Biochemist: The target is a JAB1/MPN/MOV34 metalloenzyme domain-containing protein from Chloroflexota, with this sequence: MILRLRQAHQAQIRAHVERGYPAEACGIFLGREVDGVRIVERLRLVDNRWADPEEQTHRFLIPPEEVLAAEREAVAEGLEILGFFHSHPDHPARPSNFDREHAWPWYAYLIVSVENGRAIDWRVWELKEDRSAFVERTLEVVP

The starting minibinder is: MKEVKAEYLDIVYDENGKAYRSYRFSLEGRKPLPVYLPADDPEGEQYEEAIALNEELKEILNQ

Folding the sequences together gives this model.
């Protein structure tokens, strides 16, 4: 599986995760899958204001209202939820135990390492069908 | 009519000990949705929220 982002979408994600630092930021990818390529057509940036301000650095679960809104948009536009992203403030772009426990097969997980307030590493992961481990996948950024 | 089924999986905790009920929503013809509902009372009932969400998802799928 390849996750394909446009440069404009990557810039939006970069701004979003850097603005959220030192809190985790997250979002949802909508698009289409063609021949093992997940082509992102729309982003849903999840605003950290949905979380308690005093919990800004905590692990973030996407609120149910955001998941519902994403599915509603996807159905209306003939798209699918392709996966999710979240940032790791001052930690590697690798899945944590929390990420593994709360991830789902079938989805792409983009993890963005934000070190000292700057997005420095971007890695895509997919949980195995049996949930035993993540496998790293390819991020492809196009104009 | 396309079907939607909510399956309660377990209770999970974030790093601060805040509890959530983990659900899998199976949507006919689409990928299952992961949903985490805050569990202010971990031993209480929260199926009303899951039922309401199920009804909204059914409406979405059957448009």
């Amino acid at each position: 599986m390849i996750l394909r982002l446009r440069q404009a979408h990557q810039a939006q994600i970069r701004a979003h995760v850097e603005r959220g630092y030192p809190a985790e930021a997250c979002g949802i990818f909508l698009g289409r899958e063609v021949d093992g390529v997940r082509i992102v057509e729309r982003l849903r940036l999840v605003d950290n204001r949905w979380a308690d301000p005093e919990e800004q650095t905590h692990r973030f679960l996407i609120p149910p209202e955001e998941v519902l809104a994403a599915e509603r948009e996807a159905v209306a536009e003939g798209l699918e939820i392709l996966g999710f992203f979240h940032s790791h403030p001052d930690h590697p772009a690798r899945p944590s135990n929390f990420d593994r426990e709360h991830a789902w097969p079938w989805y792409a997980y983009l993890i963005v390492s934000v070190e000292n307030g700057r997005a420095i590493d971007w890695r895509v992961w997919e949980l195995k069908e049996d949930r035993s481990a993540f496998v790293e996948r390819t991020l492809e950024v196009v104009p | 009519m396309k079907e939607v089924k909510a399956e309660y999986l377990d209770i999970v905790y974030d790093e601060n000990g805040k509890a959530y009920r983990s659900y899998r929503f199976s949507l006919e013809g689409r990928k299952p949705l992961p949903v985490y509902l805050p569990a202010d009372d971990p031993e209480g009932e929260q199926y009303e929220e899951a039922i309401a969400l199920n009804e909204e998802l059914k409406e979405i799928l059957n448009q």

Every structure and effect here comes from computational prediction rather than measurement.

What happens with binder substitutions R30D and L37Q?

Structural biologist: Loop residue R30 forms a salt bridge with target E71, touches V75 and hydrogen-bonds to the L79 backbone. L37, in strand 3, meets target P64. Computed binding goes down sharply, with no reliable placement of the binder. Aspartate probably repels E71, though glutamine may share the blame.

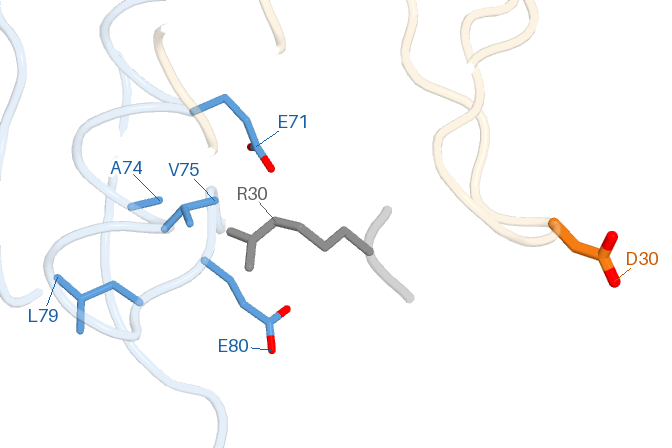
R30D overlaid on the earlier pose near target E71, V75 and L79, with the old side chain gray, the new one orange and target residues blue. Throughout, dashed lines are the polar contacts of just the one model drawn; the text follows the consensus of the predictions, so the two can differ.

Biochemist: What about Y23F with P34I?

Structural biologist: Y23, in strand 2, grazes target W104, while P34, in strand 3, rests against W104 and Y107. The pair is expected to hurt badly, and the complex becomes uncertain. Compact proline may suit those rings better, but the substitutions aren't separated.

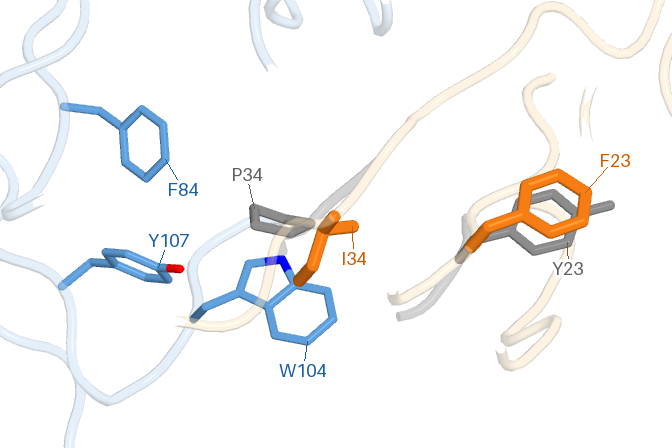
P34I and Y23F overlaid on the earlier pose, near target F84, W104 and Y107.

Biochemist: And L57H alone?

Structural biologist: L57, on the binder's helix, lies against target L68 and E71. Computed binding goes far down, leaving no trustworthy arrangement. A polar ring is probably a poor replacement beside the hydrophobic L68.

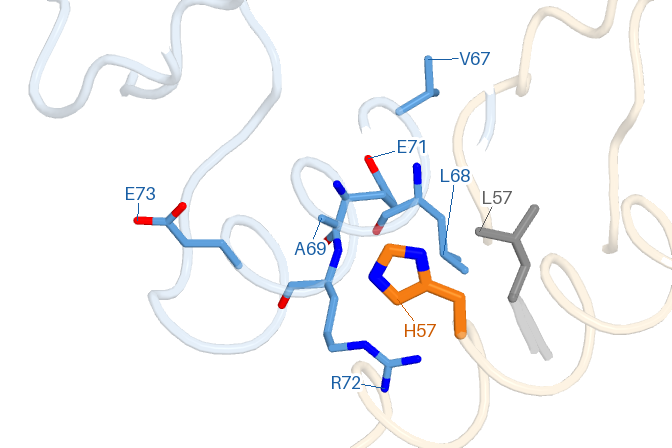
L57H superimposed on the earlier pose, near target L68, E71 and R72.

Biochemist: How does P34L with L57W fare?

Structural biologist: The proline touches target W104 and Y107, and the leucine touches L68 and E71. This mutant is expected to hurt greatly, and its docking is unresolved. Both replacements are hydrophobic but larger, so shape may be the problem at either site.

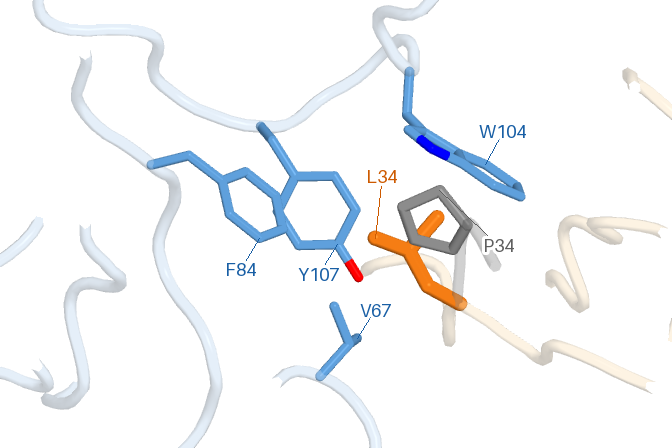
P34L with target V67, F84, W104 and Y107.

Biochemist: What does I60D do?

Structural biologist: I60, late in the helix, contacts target L68, R72 and V75. Computed binding goes down steeply, without a dependable model of the complex. Despite the nearby arginine, placing a charge against leucine and valine is probably costly.

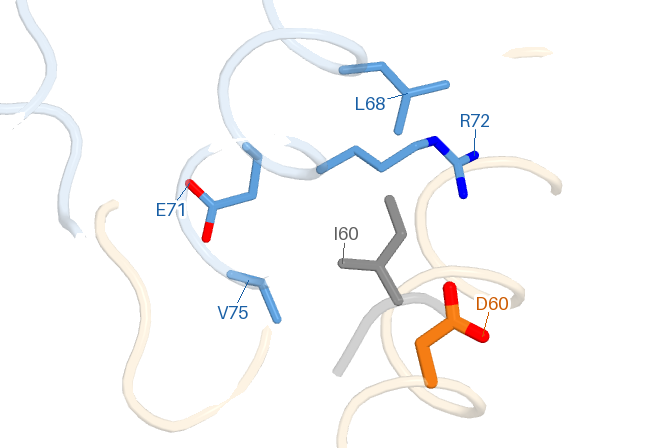
I60D overlaid on the earlier pose, near target L68, R72 and V75.

Biochemist: Suppose the binder takes L9K and L61K.

Structural biologist: L9, in strand 1, leans on target W104, while the binder's helical L61 only brushes target V75. The lysines are expected to hurt severely, and no clear binding mode emerges. Losing leucine against tryptophan is a plausible cause, though it isn't isolated.

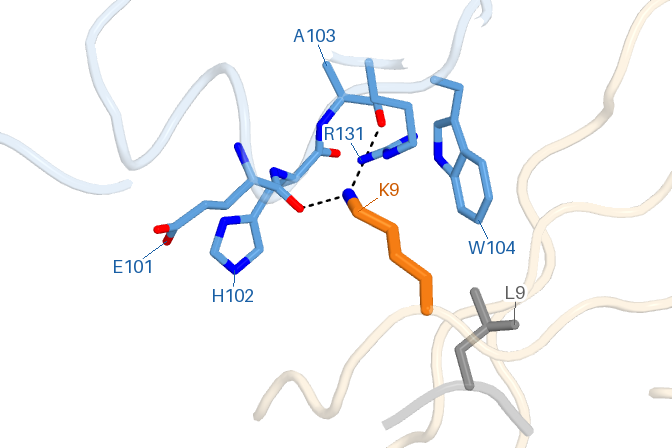
L9K with target H102, W104 and R131.

Biochemist: What about Y36F?

Structural biologist: Y36, in strand 3, contacts target L61 and H102 and hydrogen-bonds to the H102 backbone. Computed binding goes up, making this the running best. Phenylalanine keeps both ring contacts without the hydrogen bond. Elsewhere, binder D14 reaches target F98, and binder K31 loses its salt bridge to E80. Perhaps the hydroxyl's bond doesn't repay the cost of taking it out of water.

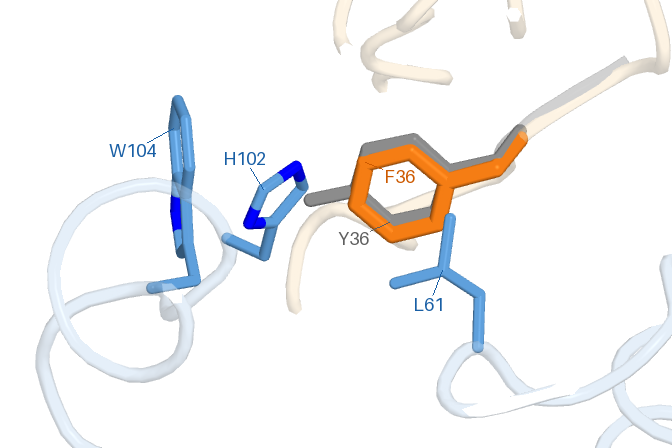
Y36F with target L61, H102 and W104.

Biochemist: From there, what about P34F, F36Y and L53A?

Structural biologist: P34 now touches target F84 and Y107, F36 touches target L61 and H102, and helical L53 meets L68. Together the substitutions are expected to hurt greatly, leaving the binder's position in doubt. Restoring tyrosine presumably gives back the earlier gain, while a bulky ring and a shortened helix side chain may add to the loss.

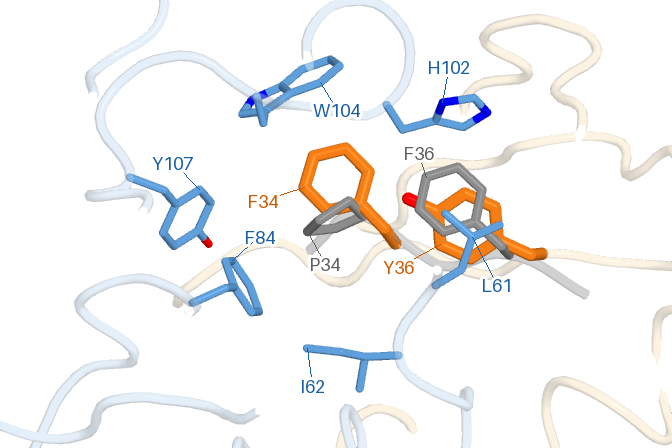
P34F and F36Y overlaid on the earlier pose, near target L61, F84, H102 and Y107.

Biochemist: And R30A with E56A?

Structural biologist: R30 pairs with target E71 and E80 and contacts V75 and the L79 backbone. Helical E56 pairs with target R72 and touches L68. Computed binding goes down heavily, with no credible docking. Alanine cannot make these salt bridges, which likely matters, though neither site's share is known.

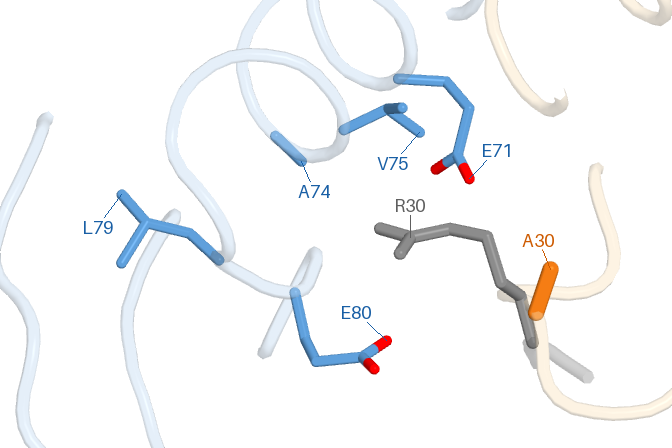
R30A superimposed on the earlier pose, near target E71, V75, L79 and E80.

Biochemist: How about Y20F, L33Q and F36S?

Structural biologist: Y20, in strand 2, touches target L61, as does F36, which also meets H102. L33, in strand 3, lies against target V67 and E71. This mutant is expected to hurt badly, and its contacts cannot be assigned reliably. Glutamine and serine probably strip hydrophobic surface from the strand; Y20F's own effect is unknown.

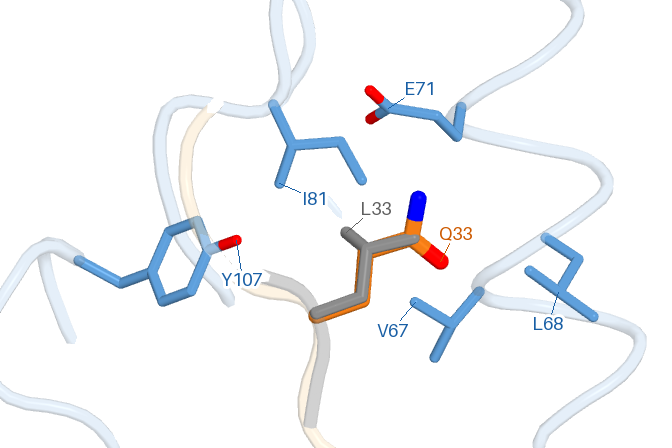
L33Q with target V67, L68 and E71.

Biochemist: What do K31R and V35L do?

Structural biologist: Loop residue K31 rests on target W106, and V35, in strand 3, on P64. The pair is expected to help and joins the running best. R31 keeps W106, while L35 spans target P64, V67 and L68. The binder shifts: its Y13 makes a backbone hydrogen bond to H102, L33 reaches L68, and F36 reaches W104. Binder D14, R24 and R30 lose packing against F98, W104 and E71, respectively. Fuller coverage of the target helix may explain the gain, but neither substitution can be credited alone.

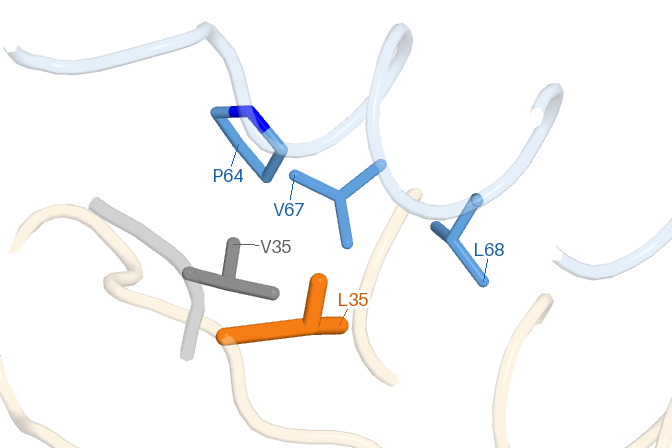
V35L with target P64, V67 and L68.

Biochemist: What about P34F by itself?

Structural biologist: P34 sits against target W104 and Y107. Computed binding goes down. Phenylalanine keeps both and adds W106 and a backbone hydrogen bond to Y107. Binder E15 reaches target R59, and R31 pairs with target E33 but approaches the positive R38. Meanwhile, binder L27, R30 and L33 lose packing against E71, V75 and L68, respectively. The ring seems to gain local contacts at the expense of those along the target helix.

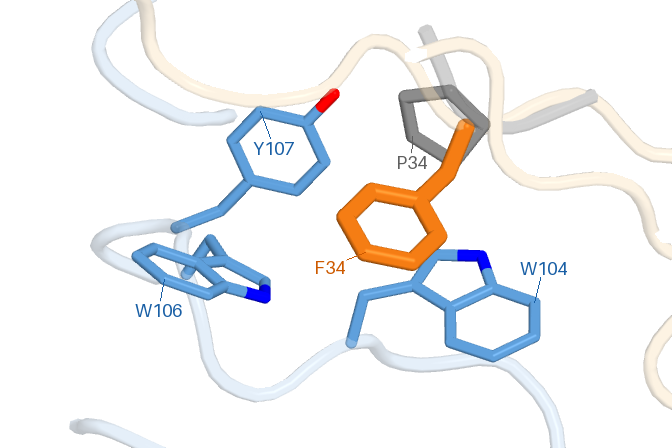
P34F with target W104, W106 and Y107.

Biochemist: And D10R, A19P and S22A?

Structural biologist: D10, in strand 1, and A19, in strand 2, have no consistent target partner; S22, also in strand 2, grazes target W104. Computed binding goes up, and all three enter the running best. R10 hydrogen-bonds to the target's E101 backbone and lies against R131 despite their like charges. A22 settles on W104, binder E15 meets R59, and P19 stays out of contact. The hydrogen bond and the methyl group's fit may both contribute.

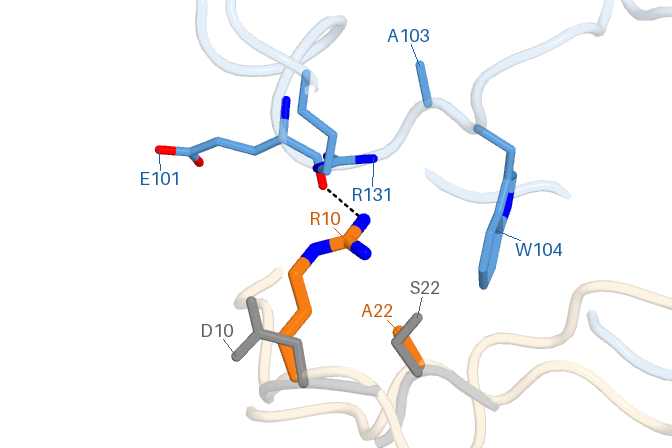
D10R and S22A with target E101, W104 and R131.

Biochemist: What happens with N16H and L27Y?

Structural biologist: Both sit in binder loops, N16 without a regular partner and L27 against target E71. The pair is expected to hurt greatly. Neither new ring engages the target steadily. Binder L33 and Q46 lose target L68, although P32 gains a backbone hydrogen bond to Y107 and I60 touches V75. Poorer packing along the target helix may contribute, but the contacts don't explain so large a drop.

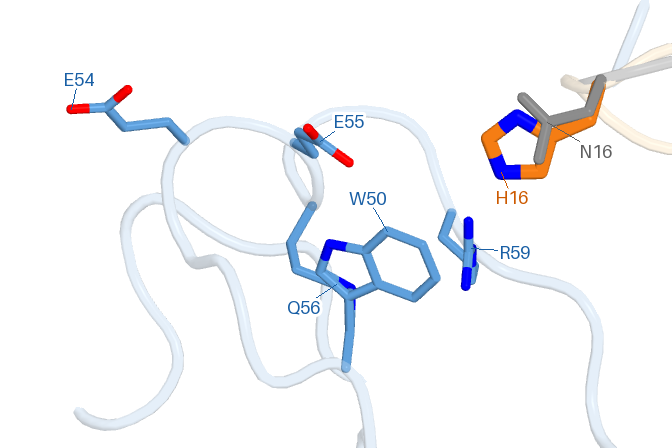
N16H with target W50, E54, E55, Q56 and R59.

Biochemist: How about R31K, F36Y and L53A?

Structural biologist: R31 touches target W106, F36 meets target L61, H102 and W104, and L53 now lies against E71 and R72. Computed binding goes far down, with no convincing bound arrangement. Lysine and tyrosine are both tolerated in the starting design, so losing L53 is a suspect, though tyrosine may also fit the shifted binder poorly.

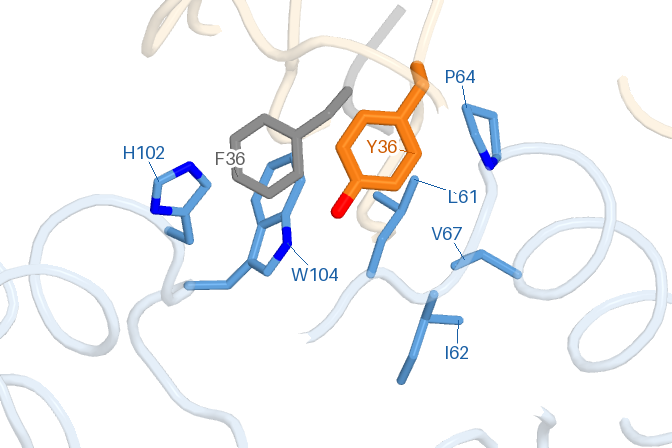
F36Y with target L61, H102 and W104.

Biochemist: And Y23I with R30I?

Structural biologist: Y23 skims target W104, while R30 bridges E71 and E80 and contacts V75 and the L79 backbone. This mutant is expected to hurt severely, and its placement is uncertain. Like aspartate and alanine, isoleucine lacks arginine's charge and reach. That suggests a shared cause, although each comes with another substitution.

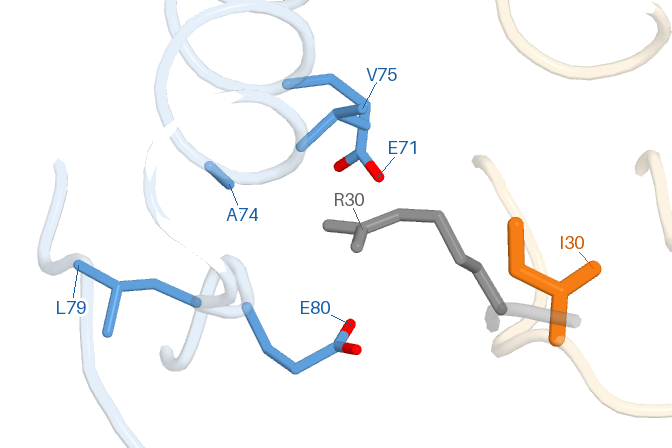
R30I overlaid on the earlier pose, near target E71, V75, L79 and E80.

Biochemist: What does A22W do?

Structural biologist: A22 sits against target W104. Computed binding goes down sharply. Tryptophan touches target A103, W104 and R131, and binder D14 gains H58, but binder R10, E15 and L27 lose packing against R131, R59 and E71, respectively. The large ring probably crowds out R10 and disturbs how the binder sits.

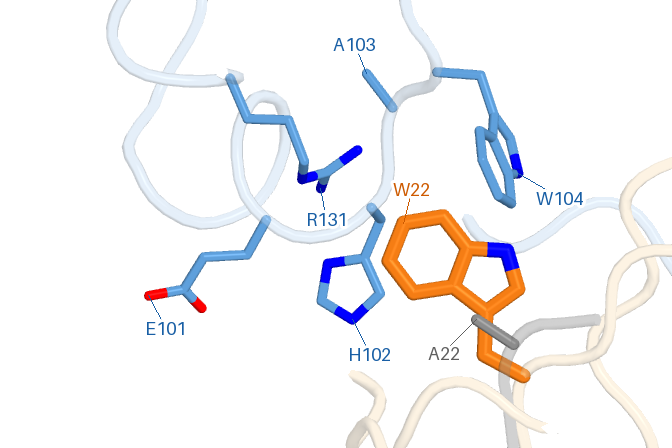
A22W with target A103, W104 and R131.

Biochemist: Which design is best overall?

Structural biologist: The one carrying D10R, A19P, S22A, K31R, V35L and Y36F, whose computed binding is far above the start's and whose interface is confidently predicted: MKEVKAEYLRIVYDENGKPYRAYRFSLEGRRPLPLFLPADDPEGEQYEEAIALNEELKEILNQ

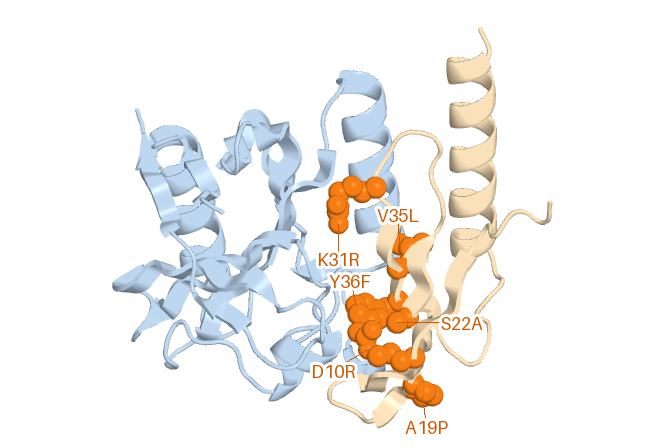
The final complex, with the target pale blue, the binder pale orange and side chains that differ from the start as orange spheres.

Biochemist: So what does this target want from a binder?

Structural biologist: The predictions favor a hydrophobic strand 3. Binder L33, L35 and L37 cover the target's P64, V67 and L68 patch, compact P34 meets W104 and Y107, and phenylalanine is preferred to tyrosine at 36, beside target L61 and H102. Binder L9 and a small residue at 22 flank W104, while R10 reaches the E101 backbone and R31 rests on W106.

Around that core, they favor complementary charges: binder R30 against target E71 and E80, and binder E49 and E56 against R72. The binder's helix does best with its aliphatic side chains at 53, 57 and 60 retained.

Single substitutions argue against large rings at 22 and 34 and, in the starting design, histidine at 57 or aspartate at 60. Combined ones suggest, less firmly, avoiding the loss of R30 or polar replacements at 9, 33, 36 and 37. Extra local contact appears to be worth having only when the rest of the interface stays well seated.